User: What surface of the target does this minibinder cover? The target is a tetratricopeptide repeat protein from Streptomyces, possibly just one domain of it.

Target sequence: MWAGRGEWLCAQEWARLLAGQGCEEQALEVLAPYVATGWWTAVRTTAELLESWGRADEAIVLSRSRLEAGHPLALEFHARLLARHGRDDEAFDLLRPHIQD

Starting binder: SEEEEEDEEIIELMEKAMSAFLEAMKETDDVEELKEAMGEPLKELKERAEGNPKLGLLFSVLSIAFERSKSVASMKAIFLRFLLELKKIFKQ

Modelled complex:
Amino acid sequence: MWAGRGEWLCAQEWARLLAGQGCEEQALEVLAPYVATGWWTAVRTTAELLESWGRADEAIVLSRSRLEAGHPLALEFHARLLARHGRDDEAFDLLRPHIQD
Amino acid sequence: SEEEEEDEEIIELMEKAMSAFLEAMKETDDVEELKEAMGEPLKELKERAEGNPKLGLLFSVLSIAFERSKSVASMKAIFLRFLLELKKIFKQ
Repeated sequence: MWAGRGEWLCAQEWARLLAGQGCEEQALEVLAPYVATGWWTAVRTTAELLESWGRADEAIVLSRSRLEAGHPLALEFHARLLARHGRDDEAFDLLRPHIQD
Repeated sequence: SEEEEEDEEIIELMEKAMSAFLEAMKETDDVEELKEAMGEPLKELKERAEGNPKLGLLFSVLSIAFERSKSVASMKAIFLRFLLELKKIFKQ
């Protein structure tokens, strides 16, 4: 299988082609090795695909894992994702302690 | 102090926006008309919130939830929740 930055770009394009053909699980399988490392770009890409397929709960779970790991970009992404899917009370609860800091 | 004045200003702008929403409700019960009517009243709040990155994110949640709303009741609840969060943040 692919390894390295160029291989990520190929994997990302392949996953997007599979997604365009409705092959959701195959696209996730392509991205899974990169998501497993916790790399934010891969996690964000995968969460966005899941959301686009109407699988928002799965995207929220995946996004939360990076937020709990303390990734600096995860807060904004997760809060906005929650709000887009009617979980705005959770988004407000999430943001309160970060703003008070 | 300057920080306390800025905190009070955000809360006052949000209370002003809530008042504008309640006044607009006297004119219409149509969700889309209420969304349109709230564009200008929220502008001042938006501009102030965007000057602070964390408040900007909080306002972004308000904006997304408000645009997503399908009922007047949920719109009102969103504004009340946002005002409550601001007061918790800036109350002592």

Advisor: The binder's third and fourth helices cover a mostly helical surface near the end of the target sequence. The target offers nonpolar Leu75, Ala79, Ala83, Phe92, Leu95 and Ile99, along with charged Arg80, Arg84, Asp88, Asp89, Asp93 and Arg96. Every structure here is predicted, and every outcome is deduced from those models rather than measured.

User: What does Ser60Thr + Ala65Arg do to the binder?

Advisor: It ranks lower than the starting design, which remains the parent sequence. On helix 3, Arg65 adds a salt bridge to target Asp88, but Thr60 loses serine's hydrogen bond to target Arg80. Binder Lys54 also loses its bond to the backbone of target His98. The losses may outweigh the gain, though neither substitution is tested alone.

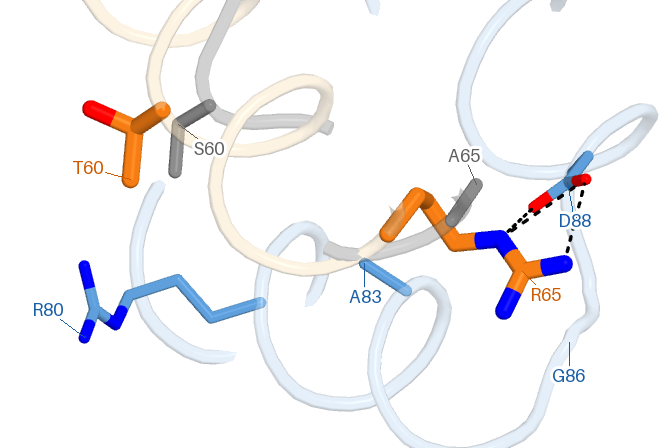
Ala65Arg and Ser60Thr, with old side chains in gray, new ones in orange, and target Arg80, Ala83 and Asp88 in blue. Only one of the repeated predictions is pictured each time, with dashes for its possible hydrogen bonds; the text counts only contacts that most of the models share.

User: How about Arg81Lys + Ile89Glu?

Advisor: This variant ranks far lower and is dropped. In the parent's helix 4, Arg81 pairs with target Asp89 and Asp93, while Ile89 rests against target Ile99 and Gln100. The variant cannot be placed reliably on the target, perhaps because a carboxylate is a poor neighbor for nonpolar Ile99.

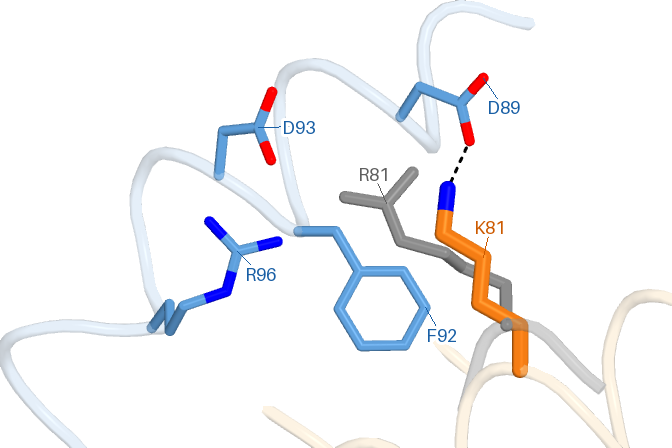
Arg81Lys with target Asp89, Phe92, Asp93 and Arg96.

User: And Lys54Tyr + Ala65Arg?

Advisor: It ranks higher and becomes the parent sequence. On helix 3, Tyr54 gives up lysine's hydrogen bond but stays against target His98 and Ile99 and also reaches Leu75. Where Ala65 simply touches target Asp88, Arg65 forms a salt bridge and extends to Ala83 and Gly86. An aromatic ring plausibly suits the nonpolar patch, and a positive charge the aspartate, but their contributions cannot be separated.

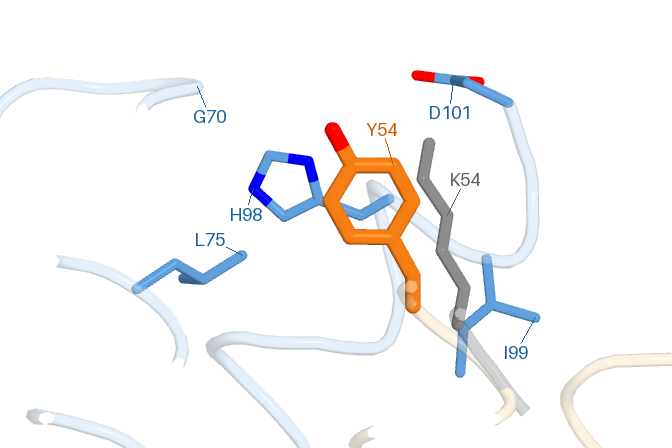
Lys54Tyr with target Leu75, His98 and Ile99.

User: What happens with Val61Ile + Glu85Gln?

Advisor: It underperforms badly in silico, so the parent stays. Ile61 meets target Ala79 and Ala83 as valine does, but binder Leu57 loses target Leu75 and Ala79, suggesting that the extra bulk disturbs helix 3. On helix 4, Gln85 replaces a salt bridge to target Arg96 with a hydrogen bond, which may add to the cost.

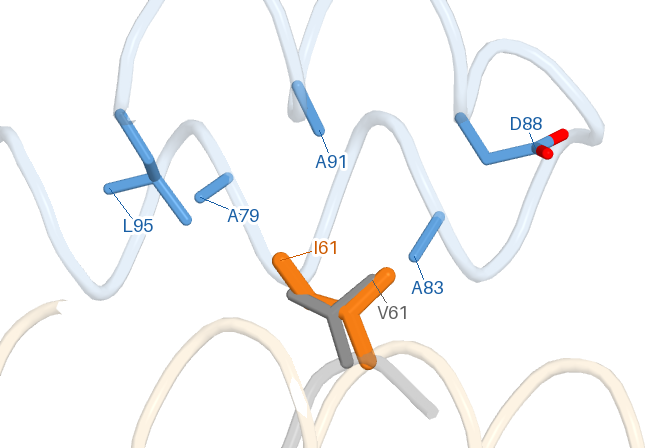
Val61Ile with target Ala79, Ala83, Ala91 and Leu95.

User: What about Leu57Trp + Val61Leu?

Advisor: The pair ranks far lower and is discarded. In the parent, Leu57 fits among target Leu75, Glu76, Ala79 and Leu95, and Val61 faces target alanines. No dependable complex emerges for the variant. Small target side chains let a helix approach closely, so crowding is a reasonable guess.

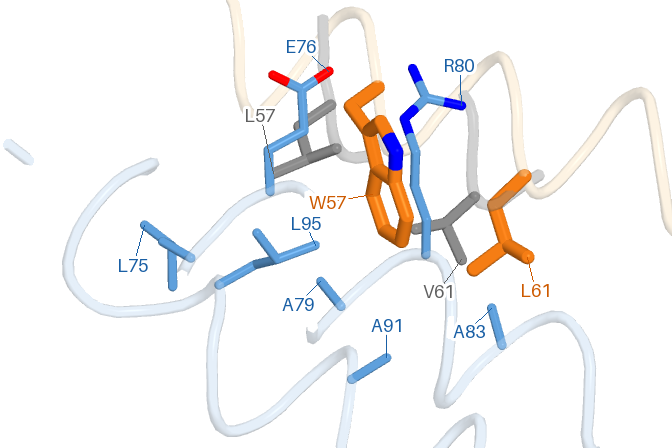
Leu57Trp and Val61Leu with target Leu75, Ala79, Ala83 and Leu95.

User: How does Arg65Asn + Glu85Pro fare?

Advisor: It ranks much lower than the parent, which is retained. The substitutions remove the charges that pair with target Asp88 and Arg96, and the binder's placement becomes uncertain. Proline also lacks the backbone hydrogen a helix needs, so it may distort helix 4.

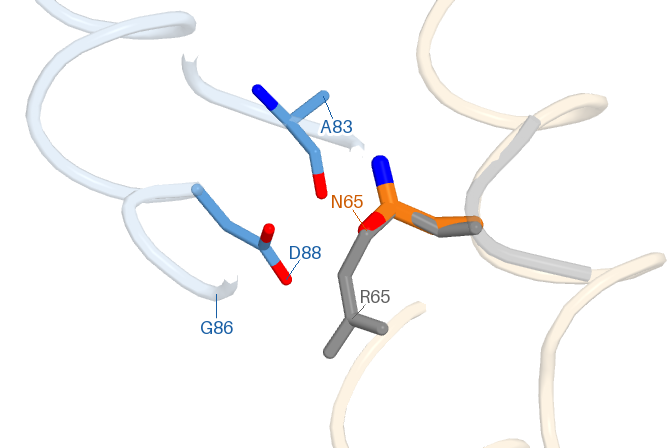
Arg65Asn with target Ala83, Gly86 and Asp88.

User: And Glu85Arg + Phe90Leu?

Advisor: The ranking is essentially unchanged, and the parent stays. Arg85 trades glutamate's salt bridge with target Arg96 for bridges to Asp89 and Asp93, while still touching Phe92. Leu90 loses phenylalanine's contact with target Ile99. Because this edge of the target carries both charges, either sign can apparently find a partner.

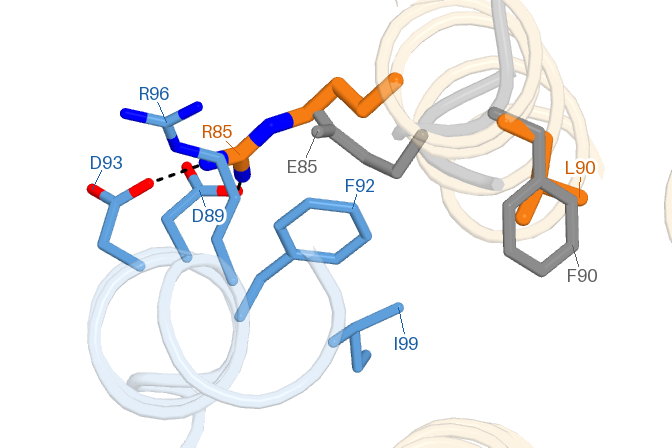
Glu85Arg and Phe90Leu with target Asp89, Asp93, Arg96 and Ile99.

User: What comes of Lys70Glu + Arg81Lys?

Advisor: It ranks about level and is not adopted. Binder position 70 lies in a loop and makes no lasting target contact with either residue. Lys81 preserves arginine's contacts with target Asp89 and Phe92 and adds a salt bridge to Asp88, so either positive side chain seems to serve.

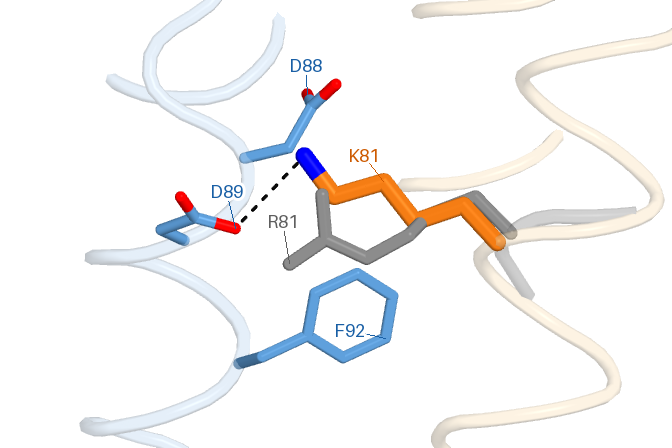
Arg81Lys with target Asp88, Asp89 and Phe92.

User: What about Tyr54Phe + Arg81Lys?

Advisor: This roughly ties with the parent, which stands. Lys81 again pairs with target Asp88 and Asp89. Phe54 covers target Leu75, His98 and Ile99 just as tyrosine does, suggesting that the ring matters more than its hydroxyl.

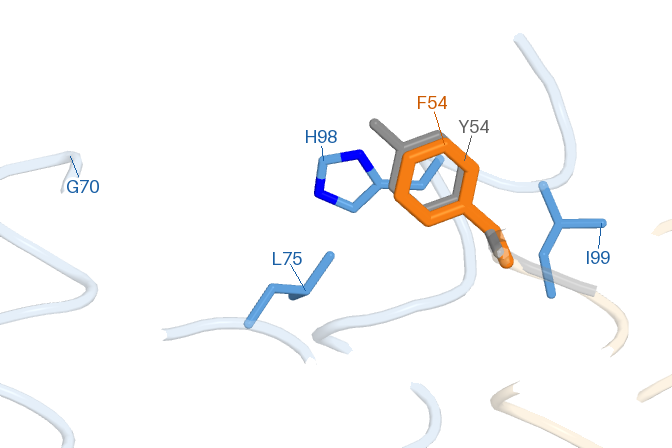
Tyr54Phe with target Leu75, His98 and Ile99.

User: How does Ala37Ile + Ala49Ser do?

Advisor: It outperforms the parent in silico, and both substitutions carry forward. They sit on helix 2, off the interface before and after. Elsewhere, binder Lys88 gains contact with target Arg96, and binder Ile89 gains a backbone hydrogen bond to target Gln100. An adjustment within the binder's fold is possible, but the contacts offer no direct explanation.

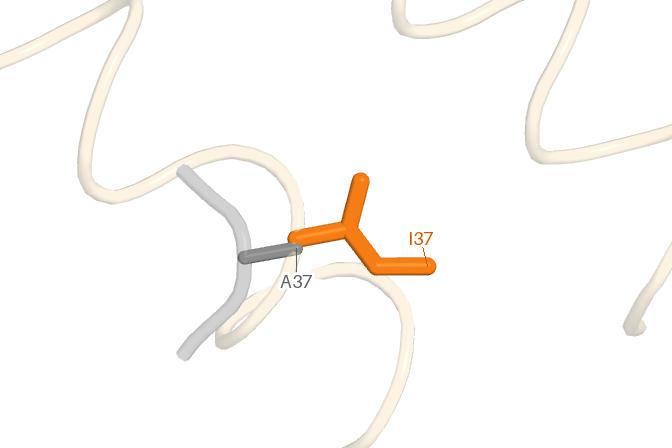
Ala37Ile, with no target residue near enough to draw.

User: And Glu3Asn + Glu5Lys?

Advisor: The rank hardly moves, so neither is kept. These helix 1 positions do not engage the target in either form. Binder Lys88 loses its contact with target Arg96 at no evident cost.

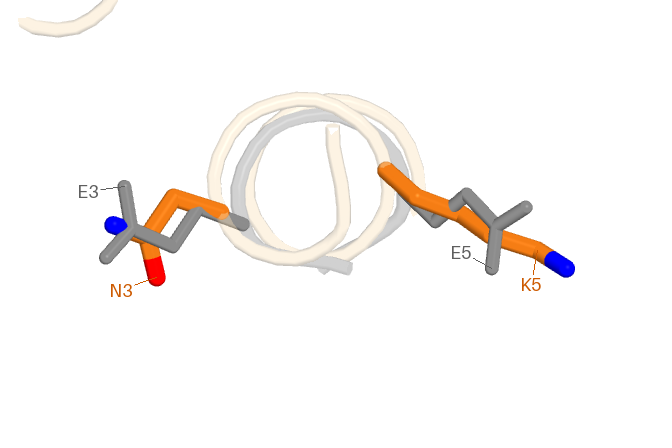
Glu3Asn and Glu5Lys, with no target residue within drawing range.

User: What does Glu85Gln + Ile89Met do?

Advisor: It ranks lower and is set aside. Met89 keeps isoleucine's contacts and also reaches target Phe92, but Gln85 loses the salt bridge to target Arg96. Both variants containing Gln85 underperform, which hints that a charge is useful there, although each carries another substitution.

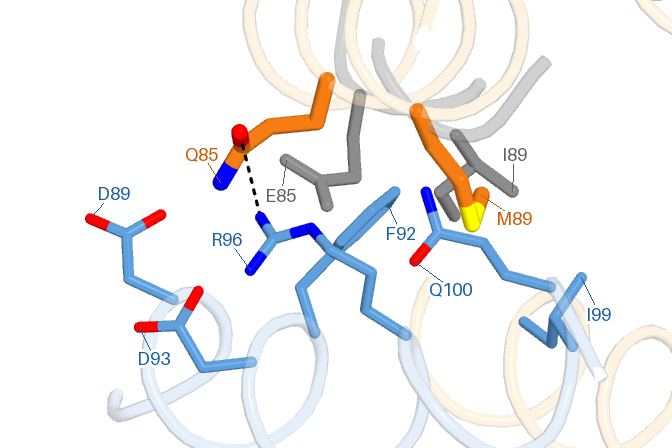
Ile89Met and Glu85Gln with target Phe92, Arg96, Ile99 and Gln100.

User: How about Arg68Glu + Phe90Leu?

Advisor: It ranks on a par with the parent and is not taken up. On helix 3, Arg68 lies against target Arg84 and hydrogen bonds to its backbone, whereas Glu68 holds no lasting contact. Binder position 90 only grazes target Ile99 either way. Neither original side chain appears essential.

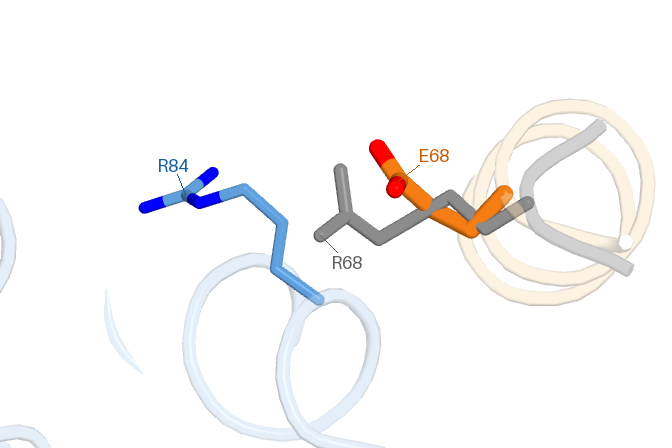
Arg68Glu with target Arg84.

User: What happens with Ser60Thr + Leu84Lys?

Advisor: This variant ranks higher and takes over as the parent sequence. Serine and threonine both just brush target Arg80, so here, unlike in the starting design, there is no hydrogen bond to lose. Position 84 on helix 4 stays off the target, and binder Lys88 loses contact with target Arg96. The contacts do not explain the gain, though lysine may suit an exposed site better than leucine.

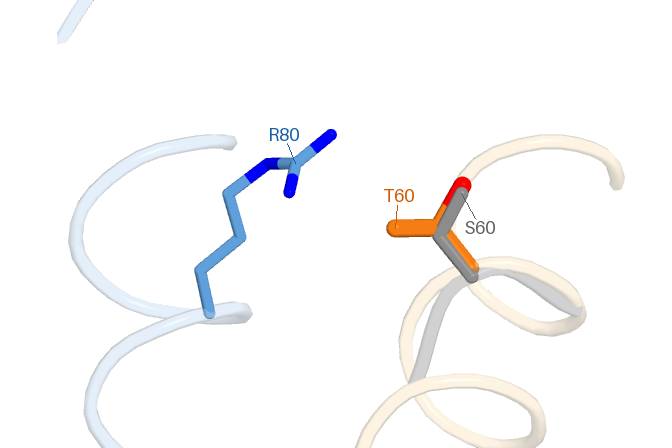
Ser60Thr with target Arg80.

User: And Val61Trp + Ile64Trp?

Advisor: It underperforms by a wide margin in silico and is dropped. Trp61 leaves target Ala79 and spreads toward Asp88, Ala91 and Phe92, while Trp64 loses isoleucine's contact with target Arg80. Binder Leu57, Leu58 and Arg65 lose target Ala79, Leu95 and Ala83, respectively. The large rings probably keep helix 3 from seating closely.

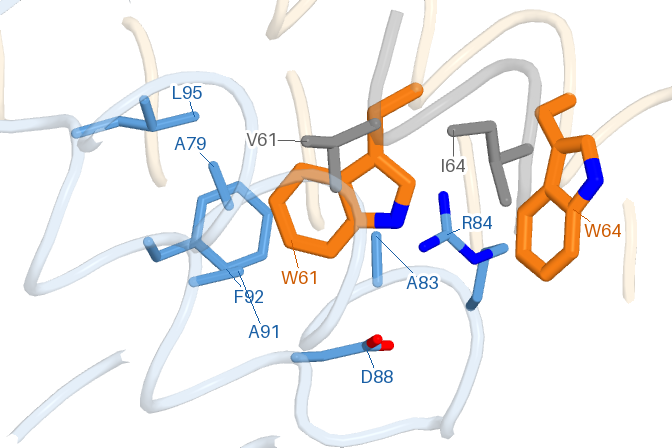
Val61Trp and Ile64Trp with target Ala79, Ala83, Arg84 and Phe92.

User: What about Gly56Ala + Ser63Ala?

Advisor: There is no real change in rank, and the parent stays. Neither helix 3 position engages the target before or after. Alanine generally favors helices, but no benefit shows here.

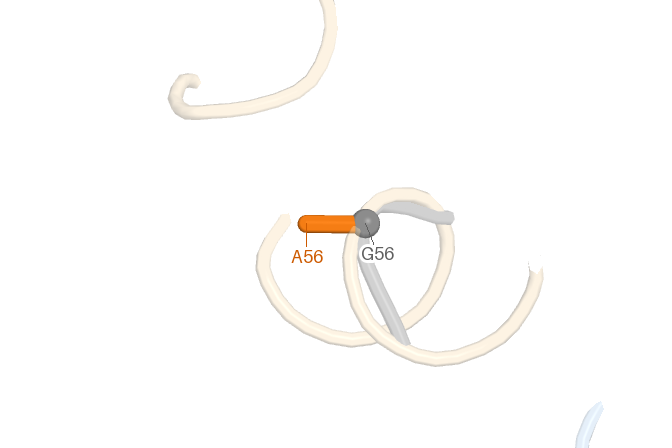
Gly56Ala, with no target residue close enough to show.

User: How does Leu55Lys + Arg65Phe fare?

Advisor: It ranks far lower and is not kept. Phe65 still touches target Ala83 and Asp88 but cannot form arginine's salt bridge. Lys55 meets target Ile99 as leucine does, now bringing a charge to a nonpolar contact. Binder Arg68 also loses its bond to the backbone of target Arg84. Either substitution could be responsible.

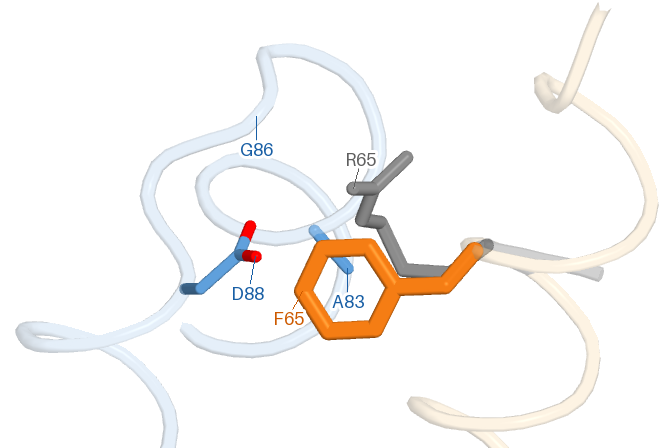
Arg65Phe with target Ala83, Gly86 and Asp88.

User: And Ile64Lys + Ile89Leu?

Advisor: The variant ranks much lower, leaving the parent in place. Binder Ile64 normally lies across target Arg80, Ala83 and Arg84, and binder Ile89 against target Arg96 and Ile99. The prediction gives no trustworthy arrangement for the variant. Repulsion between Lys64 and the target arginines is plausible, though leucine's different shape may also matter.

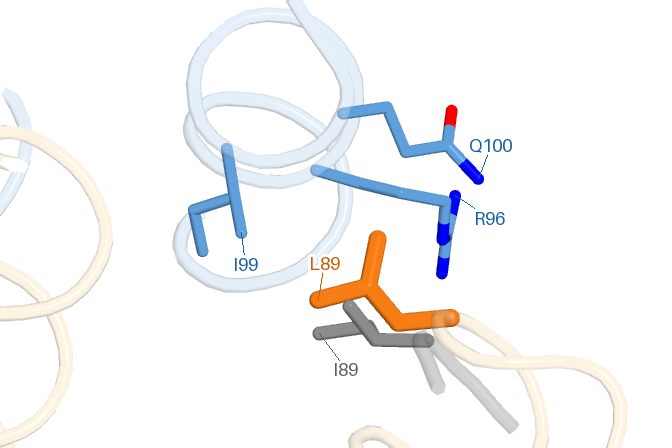
Ile89Leu with target Arg96, Ile99 and Gln100.

User: Which design comes out best overall?

Advisor: The one carrying Ala37Ile + Ala49Ser + Lys54Tyr + Ser60Thr + Ala65Arg + Leu84Lys. It ranks far higher than the start, and its interface is predicted with confidence.

Final binder: SEEEEEDEEIIELMEKAMSAFLEAMKETDDVEELKEIMGEPLKELKERSEGNPYLGLLFTVLSIRFERSKSVASMKAIFLRFLKELKKIFKQ

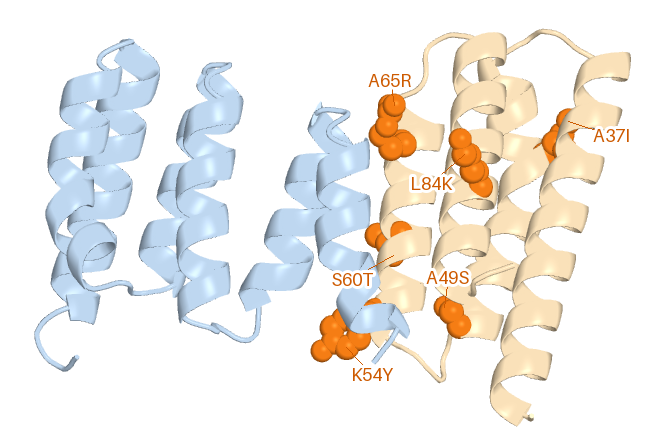
The whole final complex, with the target in pale blue, the binder in pale orange, and side chains that differ from the start as orange spheres.

User: So what does this target want from a binder?

Advisor: The predictions favor a closely fitting nonpolar face on helix 3, with binder Leu57, Leu58, Val61 and Ile64 covering target Leu75, Ala79, Ala83, Phe92 and Leu95. An aromatic ring at binder position 54, tyrosine or phenylalanine, suits target Leu75, His98 and Ile99. The best design also keeps nonpolar Leu55 and Ile89 against target Ile99, and Phe82 against target Phe92.

Around that core, they favor complementary charges: arginine at binder position 65 for target Asp88, arginine or lysine at 81 for target Asp89, and at 85 either glutamate for target Arg96 or arginine for the nearby aspartates. Binder positions 68 and 90 look tolerant, and substitutions off the interface can help for unclear reasons.

Since the substitutions come in pairs, the warnings about single positions are inferences. The predictions disfavor anything larger than valine at binder position 61, tryptophan at 57 or 64, lysine at 55 or 64, glutamate at 89, and neutral replacements that remove the salt bridges at 65 or 85.